User: How does this 91-residue minibinder sit on its target, a MarR family transcriptional regulator from Actinomycetes?

Target: MQPHWLDEQEQLAWRSYLAASRAIEEAIQGQLQRDADIPHIYYEILVRLSEAPDRMLRMSDLAERSLSSRSRLSHAVSRLEERGWITRRASPDDGRGMLASLTEQGMAAVVKIAPGHVNAVREQIFDRLTPEQVKQLQEIGEAIVGGPVNF

Starting design: MSRLFRLARRLARRMLREARRRIRRRRDGDDEAFEALARFLEAFLASAGDPDGERASVRRAYRTLALFAYQRGMAPPEVERALEALERELQ

Computed backbone of the complex, before any changes:
Amino acid sequence: MQPHWLDEQEQLAWRSYLAASRAIEEAIQGQLQRDADIPHIYYEILVRLSEAPDRMLRMSDLAERSLSSRSRLSHAVSRLEERGWITRRASPDDGRGMLASLTEQGMAAVVKIAPGHVNAVREQIFDRLTPEQVKQLQEIGEAIVGGPVNF
Amino acid sequence: MSRLFRLARRLARRMLREARRRIRRRRDGDDEAFEALARFLEAFLASAGDPDGERASVRRAYRTLALFAYQRGMAPPEVERALEALERELQ
């Protein structure tokens, strides 16, 4: 079967997307490394827990909304637990499920990290875009994902 | 009621109104987070506040308020100033 080759504009857009995605991740990872000595996935987990009722989620719920693999998620939760930022315990109703909870120390860490993280996102992405481009970025992301992005 | 507690309650009421506005707009993935925030703030505002536990209660509220302000774009200048004032008083 003959593939449908990308045309010149599609090739430029594809390469631009890849370059932008890499640059953004490097900048965000660099900021989190400097300010908190953590990978980006650790910060994502902490934020999701901080926004959950009682700062607690089932591990299955955390995995369902993660963009990372289950093994990377499990490793990250273990490392965050070692730091005292998360605790885990067996679900009283499930018998086999695990609950992850954000500790007060973890919440304090997120609150301390968040301003610098938002500034890094702003500098790397949104300060470089027009308001129209910001709207288009949302629309492009939703088109690729196949619906609204729900984190 | 202490100055610290009054400041925290004023900010909580403002952010509760914003959380409720976000829920009404039915912006997709934000509903769960803003419902959790609204429940937390409703409980904080309903508490009578024991003078002996008041500071700890405000510290817990401050952390929630600050996170949502930064992570969900709820920090206009007056909110930022209120958060800074709370942080200073809690040190």

Model: Every structure and binding effect here is computed, not measured. The binder's helix 3 makes most of the contacts. R63 and R72 form salt bridges with target E104 and E51, T64 and Q71 hydrogen-bond to target R55 and Y43, and L67, F68 and Y70 add packing. On helix 2, E32 pairs with target R65, while A33 and A36 rest against target E51 and P53. Each candidate is compared with the parent sequence, the best design so far.

User: What does E32A/Y70R do? E32 pairs with target R65, and Y70 lies against target P115.

Model: Predicted affinity is lower, and no reliable pose emerges. Losing either the salt bridge or the aromatic packing could be responsible.

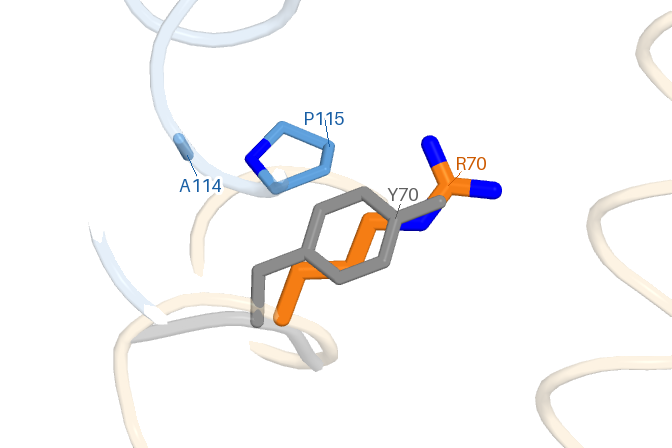
Y70R overlaid on the earlier pose near target A114 and P115, with the old side chain gray, the new one orange and target residues blue. Only one of the repeated predictions is pictured each time, with dashes for its possible hydrogen bonds; the text goes by what most predictions agree on, which may be fewer bonds.

User: And G29T/L67T? Loop residue G29 grazes target N150, and L67 meets target S50, M107 and V110.

Model: Predicted affinity is about the same, so the parent sequence stays. Both threonines make only glancing contact, and binder R60 gains a backbone hydrogen bond to target R55. Leucine's bulk may be dispensable.

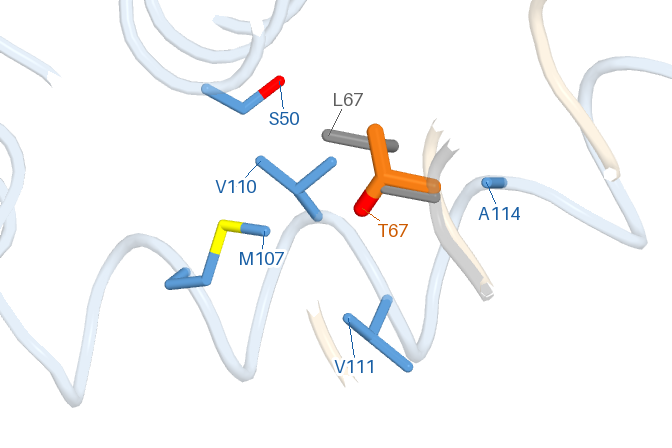
L67T beside target S50, M107, V110, V111 and A114.

User: R72 forms a salt bridge with target E51. What about R72K?

Model: The swap is expected to hurt, and the binder's placement becomes uncertain. Lysine keeps the charge, so arginine's reach or its forked hydrogen-bonding group probably matters.

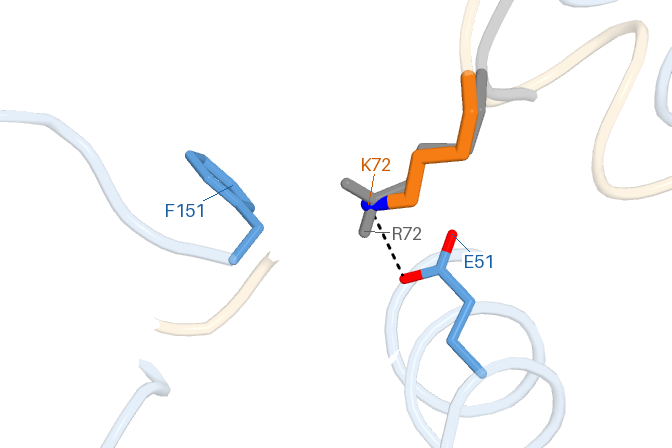
R72K with target E51 and F151.

User: What about R27K, at a loop position that brushes target Q138?

Model: The modelled interaction is essentially unchanged, and the swap is not kept. K27 has no lasting target contact, suggesting a peripheral position, while binder R72 gains a hydrogen bond to the backbone of target F151.

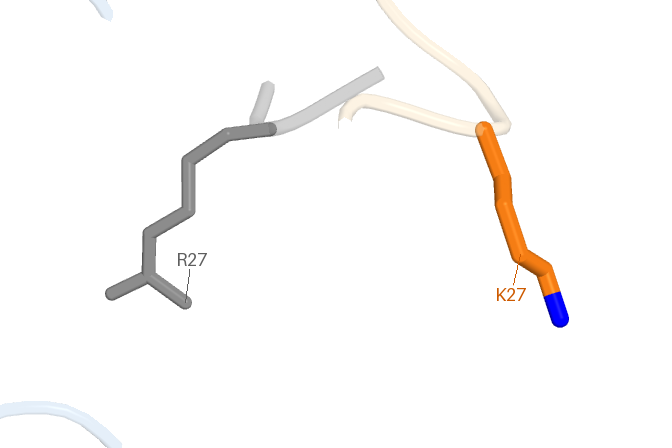
R27K, with the old binder overlaid on the new pose and no target residue close enough to draw.

User: A61, on helix 3, has no steady contact with the target. How does A61V fare?

Model: It is predicted to bind more tightly and becomes the parent sequence. V61 has no steady contact either, and binder L67 loses its packing against target S50, so the contacts don't explain the gain.

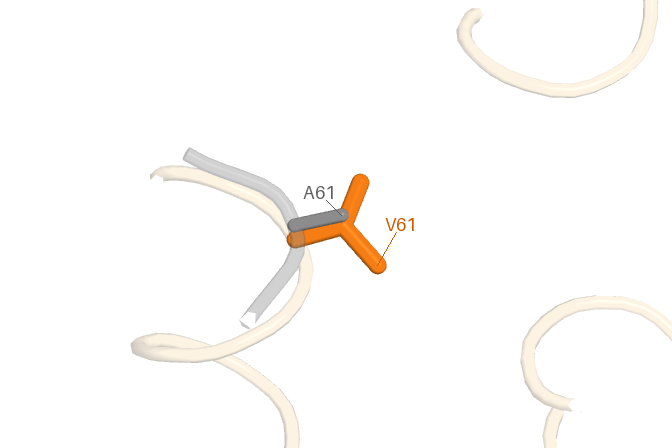
A61V, with no target residue near enough to show.

User: R63 pairs with target E104 and lies along target M107, A108 and V111. What does R63L do?

Model: The modelled interaction gets weaker. Leucine keeps the packing, and binder A66 and L67 pick up target V111 and S50, but the salt bridge goes. In this parent sequence, that loss seems to outweigh the added packing.

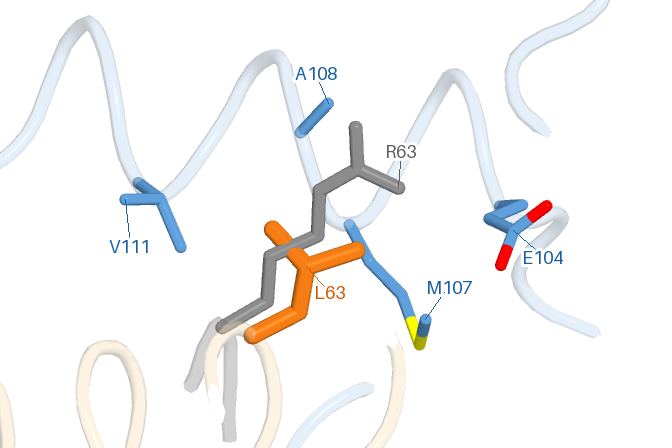
R63L among target E104, M107, A108 and V111.

User: And R63E/F68M/R72N? R63 pairs with target E104, while F68 and R72 both engage target E51.

Model: Predicted affinity is far lower, with no dependable pose. Two salt-bridging arginines disappear, and E63 may repel target E104, though each swap's share is unknown.

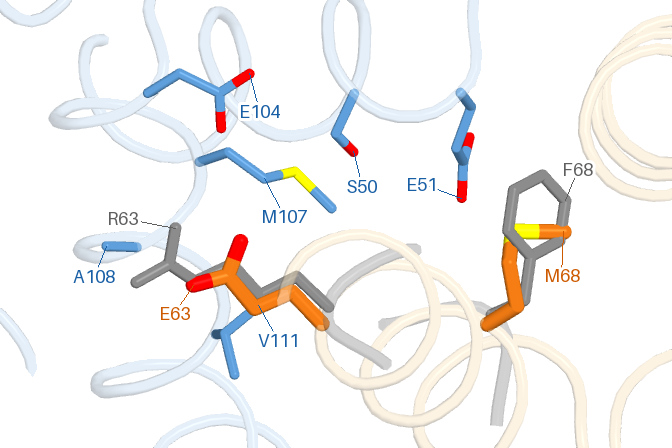
R63E and F68M with target S50, E51, E104, M107, A108 and V111.

User: What about D28G/Q71H? Loop residue D28 has no stable target contact, while Q71 hydrogen-bonds to target Y43 and touches target V47.

Model: The pair is expected to help, and both swaps carry forward. H71 keeps glutamine's contacts, binder L67 and Y70 gain target V111 and V118, and E32's bridge to target R65 reappears. A rigid ring may seat better, or glycine may relax the loop, but their effects can't be separated.

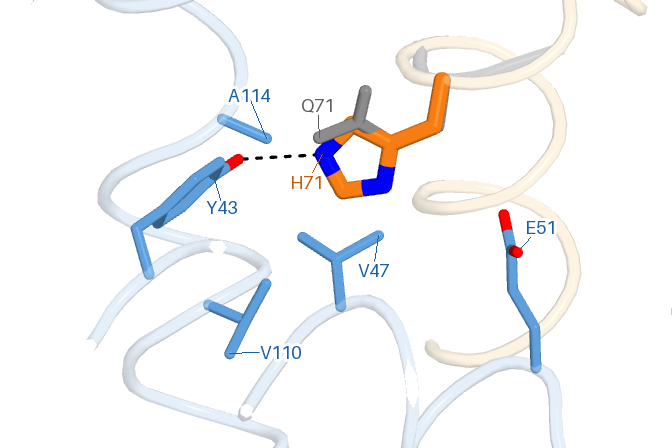
Q71H near target Y43, V47, E51, V110 and A114.

User: How about E32N/A33D/H71R? E32 pairs with target R65, A33 touches target E51, and H71 meets target Y43 and V47.

Model: This candidate is predicted to bind much more weakly and cannot be placed reliably. Plausibly, D33 repels target E51, N32 forfeits the salt bridge, and arginine fits histidine's site poorly.

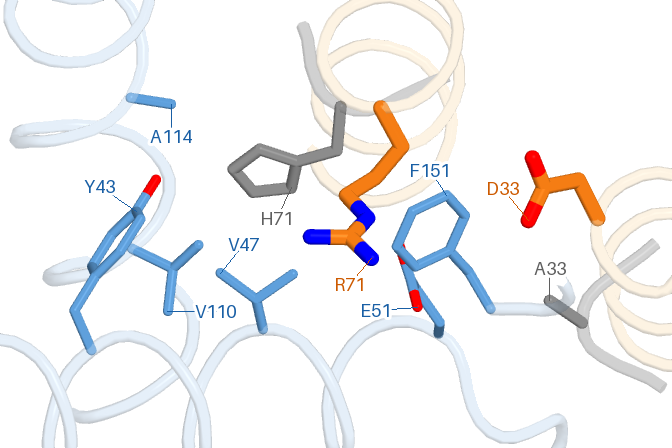
H71R and A33D with target Y43, V47, E51, V110, A114 and F151.

User: Loop residue D30 rests against target N150. Does D30Q matter?

Model: Predicted affinity hardly moves, so the parent sequence stands. Q30 has no steady target contact, while binder R27 gains a salt bridge with target E142, perhaps compensating.

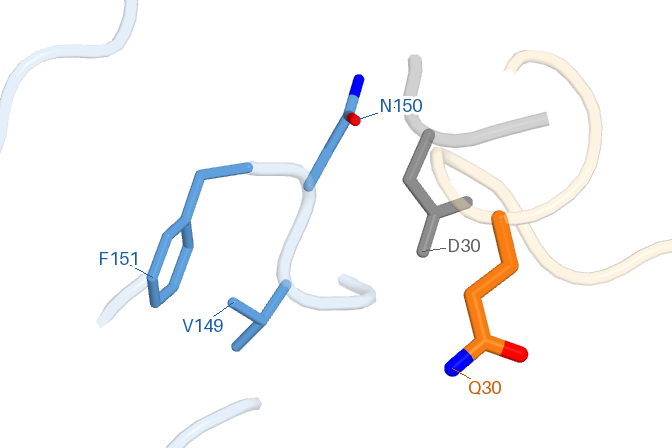
D30Q beside target V149, N150 and F151.

User: What about E32F/F68H, where E32 pairs with target R65 and F68 leans on target E51?

Model: Together they are expected to hurt. F32 lies against target A52, P53 and R65 but cannot form a salt bridge. H68 loses steady contact, and binder R72 ends up near the like-charged target R48. The new packing apparently cannot cover these costs.

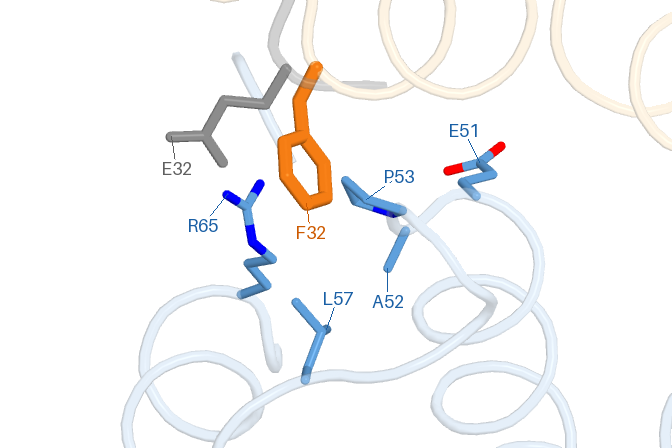
E32F with target E51, A52, P53, L57 and R65.

User: A36 sits against target P53, and Y62 on helix 3 skims target V111. What does A36L/Y62F do?

Model: The modelled interaction gets much weaker, and no convincing pose is found. Leucine may be too large where helix 2 meets the target's loop, although Y62F could contribute.

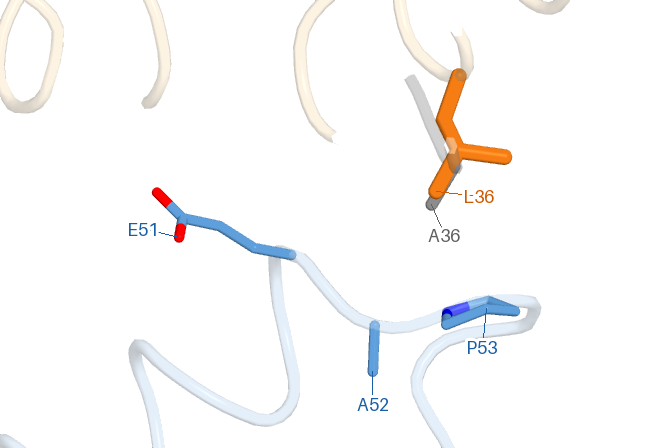
A36L facing target E51, A52 and P53.

User: And R72H, at the salt bridge with target E51?

Model: Predicted affinity is far lower. H72 still touches and hydrogen-bonds to target E51, but the salt bridge is gone. Histidine is shorter and mostly neutral, which suggests that a hydrogen bond alone is insufficient here.

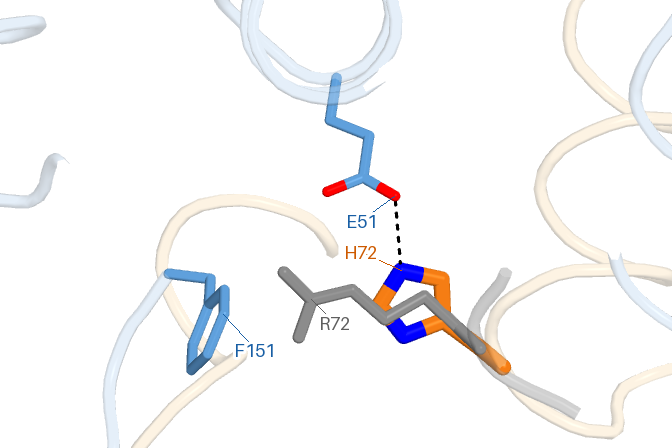
R72H beside target E51 and F151.

User: What about A36F/R60I/Y62I? A36 touches target P53, R60 pairs with target E104 while near target R55, and Y62 grazes target V111.

Model: The combination is expected to hurt badly, leaving no trustworthy pose. Crowding at position 36 is again plausible, as is the loss of R60's salt bridge.

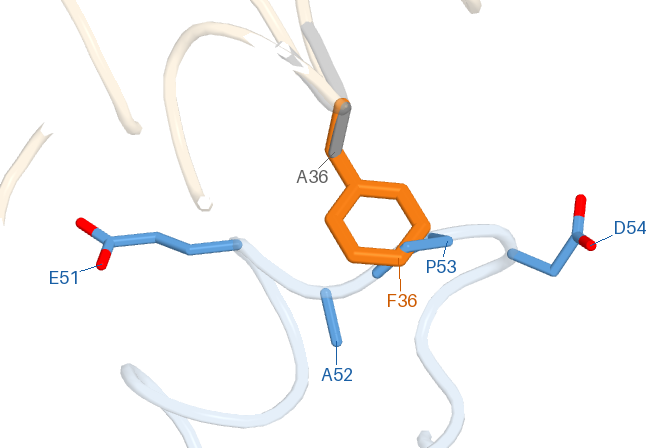
A36F overlaid on the earlier pose near target E51, A52, P53 and D54.

User: How does D30Y/R63L fare? D30 touches target N150, and R63 pairs with target E104 while lying along target M107, A108 and V111.

Model: Predicted affinity is higher, making this the parent sequence. L63 packs against all four of arginine's partners, binder A66 gains target V111, and Y30 only brushes target N150. R63L alone is expected to hurt in the earlier parent sequence, so D30Y or the changed background probably matters. Binder R60's pairing with target E104 might make R63's charge expendable.

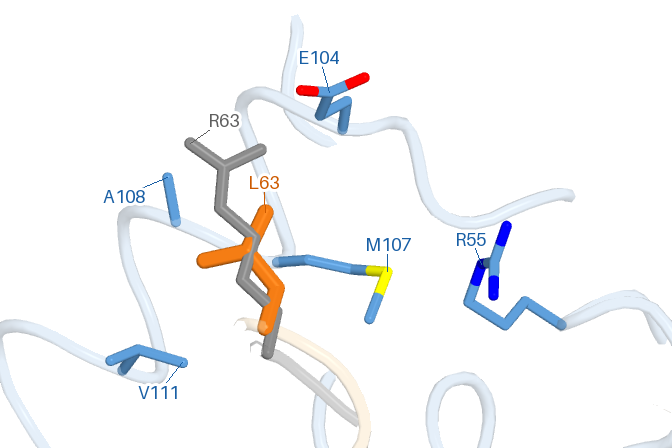
R63L with target R55, E104, M107, A108 and V111.

User: And A33P/Y62F/L67A? A33 touches target E51, Y62 now rests on target V111, and L67 meets target M107, V110 and V111.

Model: The modelled interaction gets stronger, and all three swaps are kept. P33 still touches target E51, but F62 has no steady contact, A67 only grazes target M107 and V111, and L63 loses target E104. These contacts don't explain the gain, though proline might steady helix 2 near its start.

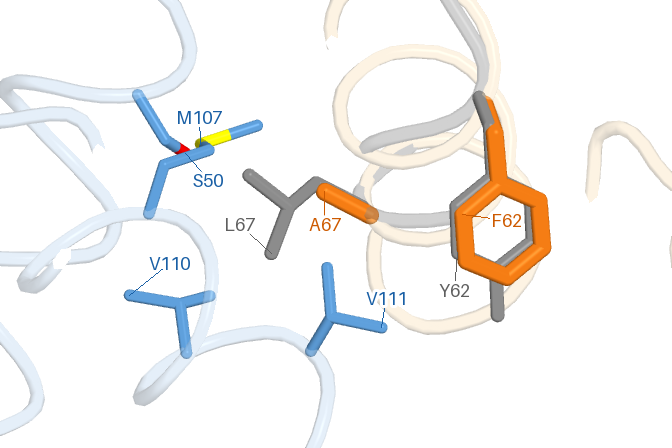
L67A and Y62F near target S50, M107, V110 and V111.

User: What about T64M/Y70W? T64 hydrogen-bonds to target R55, and Y70 covers target A114, P115 and V118.

Model: This candidate is predicted to bind more weakly. W70 keeps the same partners, while M64 trades the hydrogen bond for packing against target R55 and M107. Binder R59 gains a salt bridge with target E104, but E32 loses its bridge to target R65 and touches target P53 instead. The lost polar contacts may be the cost.

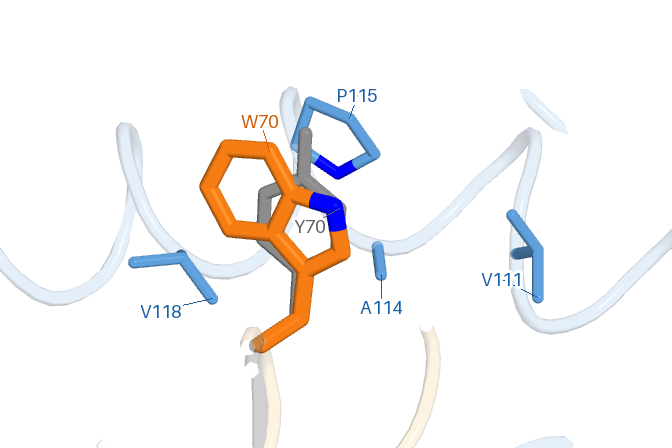
Y70W against target V111, A114, P115 and V118.

User: Which design comes out best overall?

Model: The one carrying D28G/D30Y/A33P/A61V/Y62F/R63L/L67A/Q71H. Its predicted affinity is far higher than the starting design's, and its interface is modelled with confidence.

Final design: MSRLFRLARRLARRMLREARRRIRRRRGGYDEPFEALARFLEAFLASAGDPDGERASVRRVFLTLAAFAYHRGMAPPEVERALEALERELQ

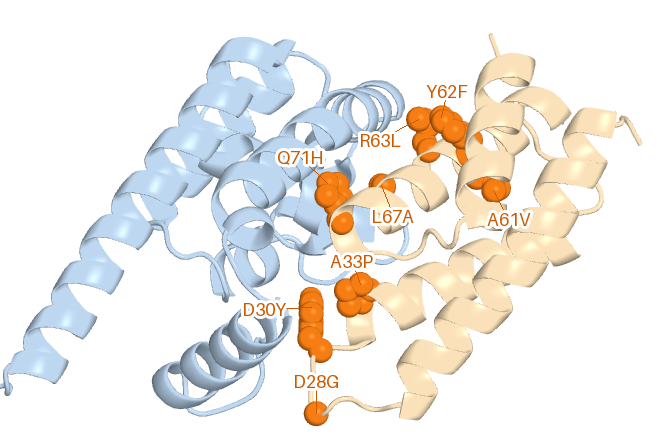
The final complex, with the target pale blue, the binder pale orange and side chains that differ from the start as orange spheres.

User: What does this target want from a binder?

Model: The predictions favor matched charges around a nonpolar patch. The clearest case is binder R72 opposite target E51, where lysine and histidine each lower predicted affinity. Binder E32 opposite target R65 and R60 opposite target E104 also look useful, though that evidence comes from combined swaps.

Along helix 3, the favored design has hydrogen-bonding side chains at T64 and H71, for target R55 and Y43. Nonpolar L63 and A66 cover the patch around target M107 and V111, with leucine favored only in context. Aromatic F68 meets target E51, and Y70 covers target A114, P115 and V118. Position 67 can be small. Elsewhere, compact P33 and A36 fit against target E51 to P53, and Y30 rests on target N150 and F151.

The predictions argue against replacing R72 and, less directly, against bulk at binder position 36, acidic residues facing target E51 or E104, and trading the polar contacts of binder E32 or T64 for hydrophobic packing.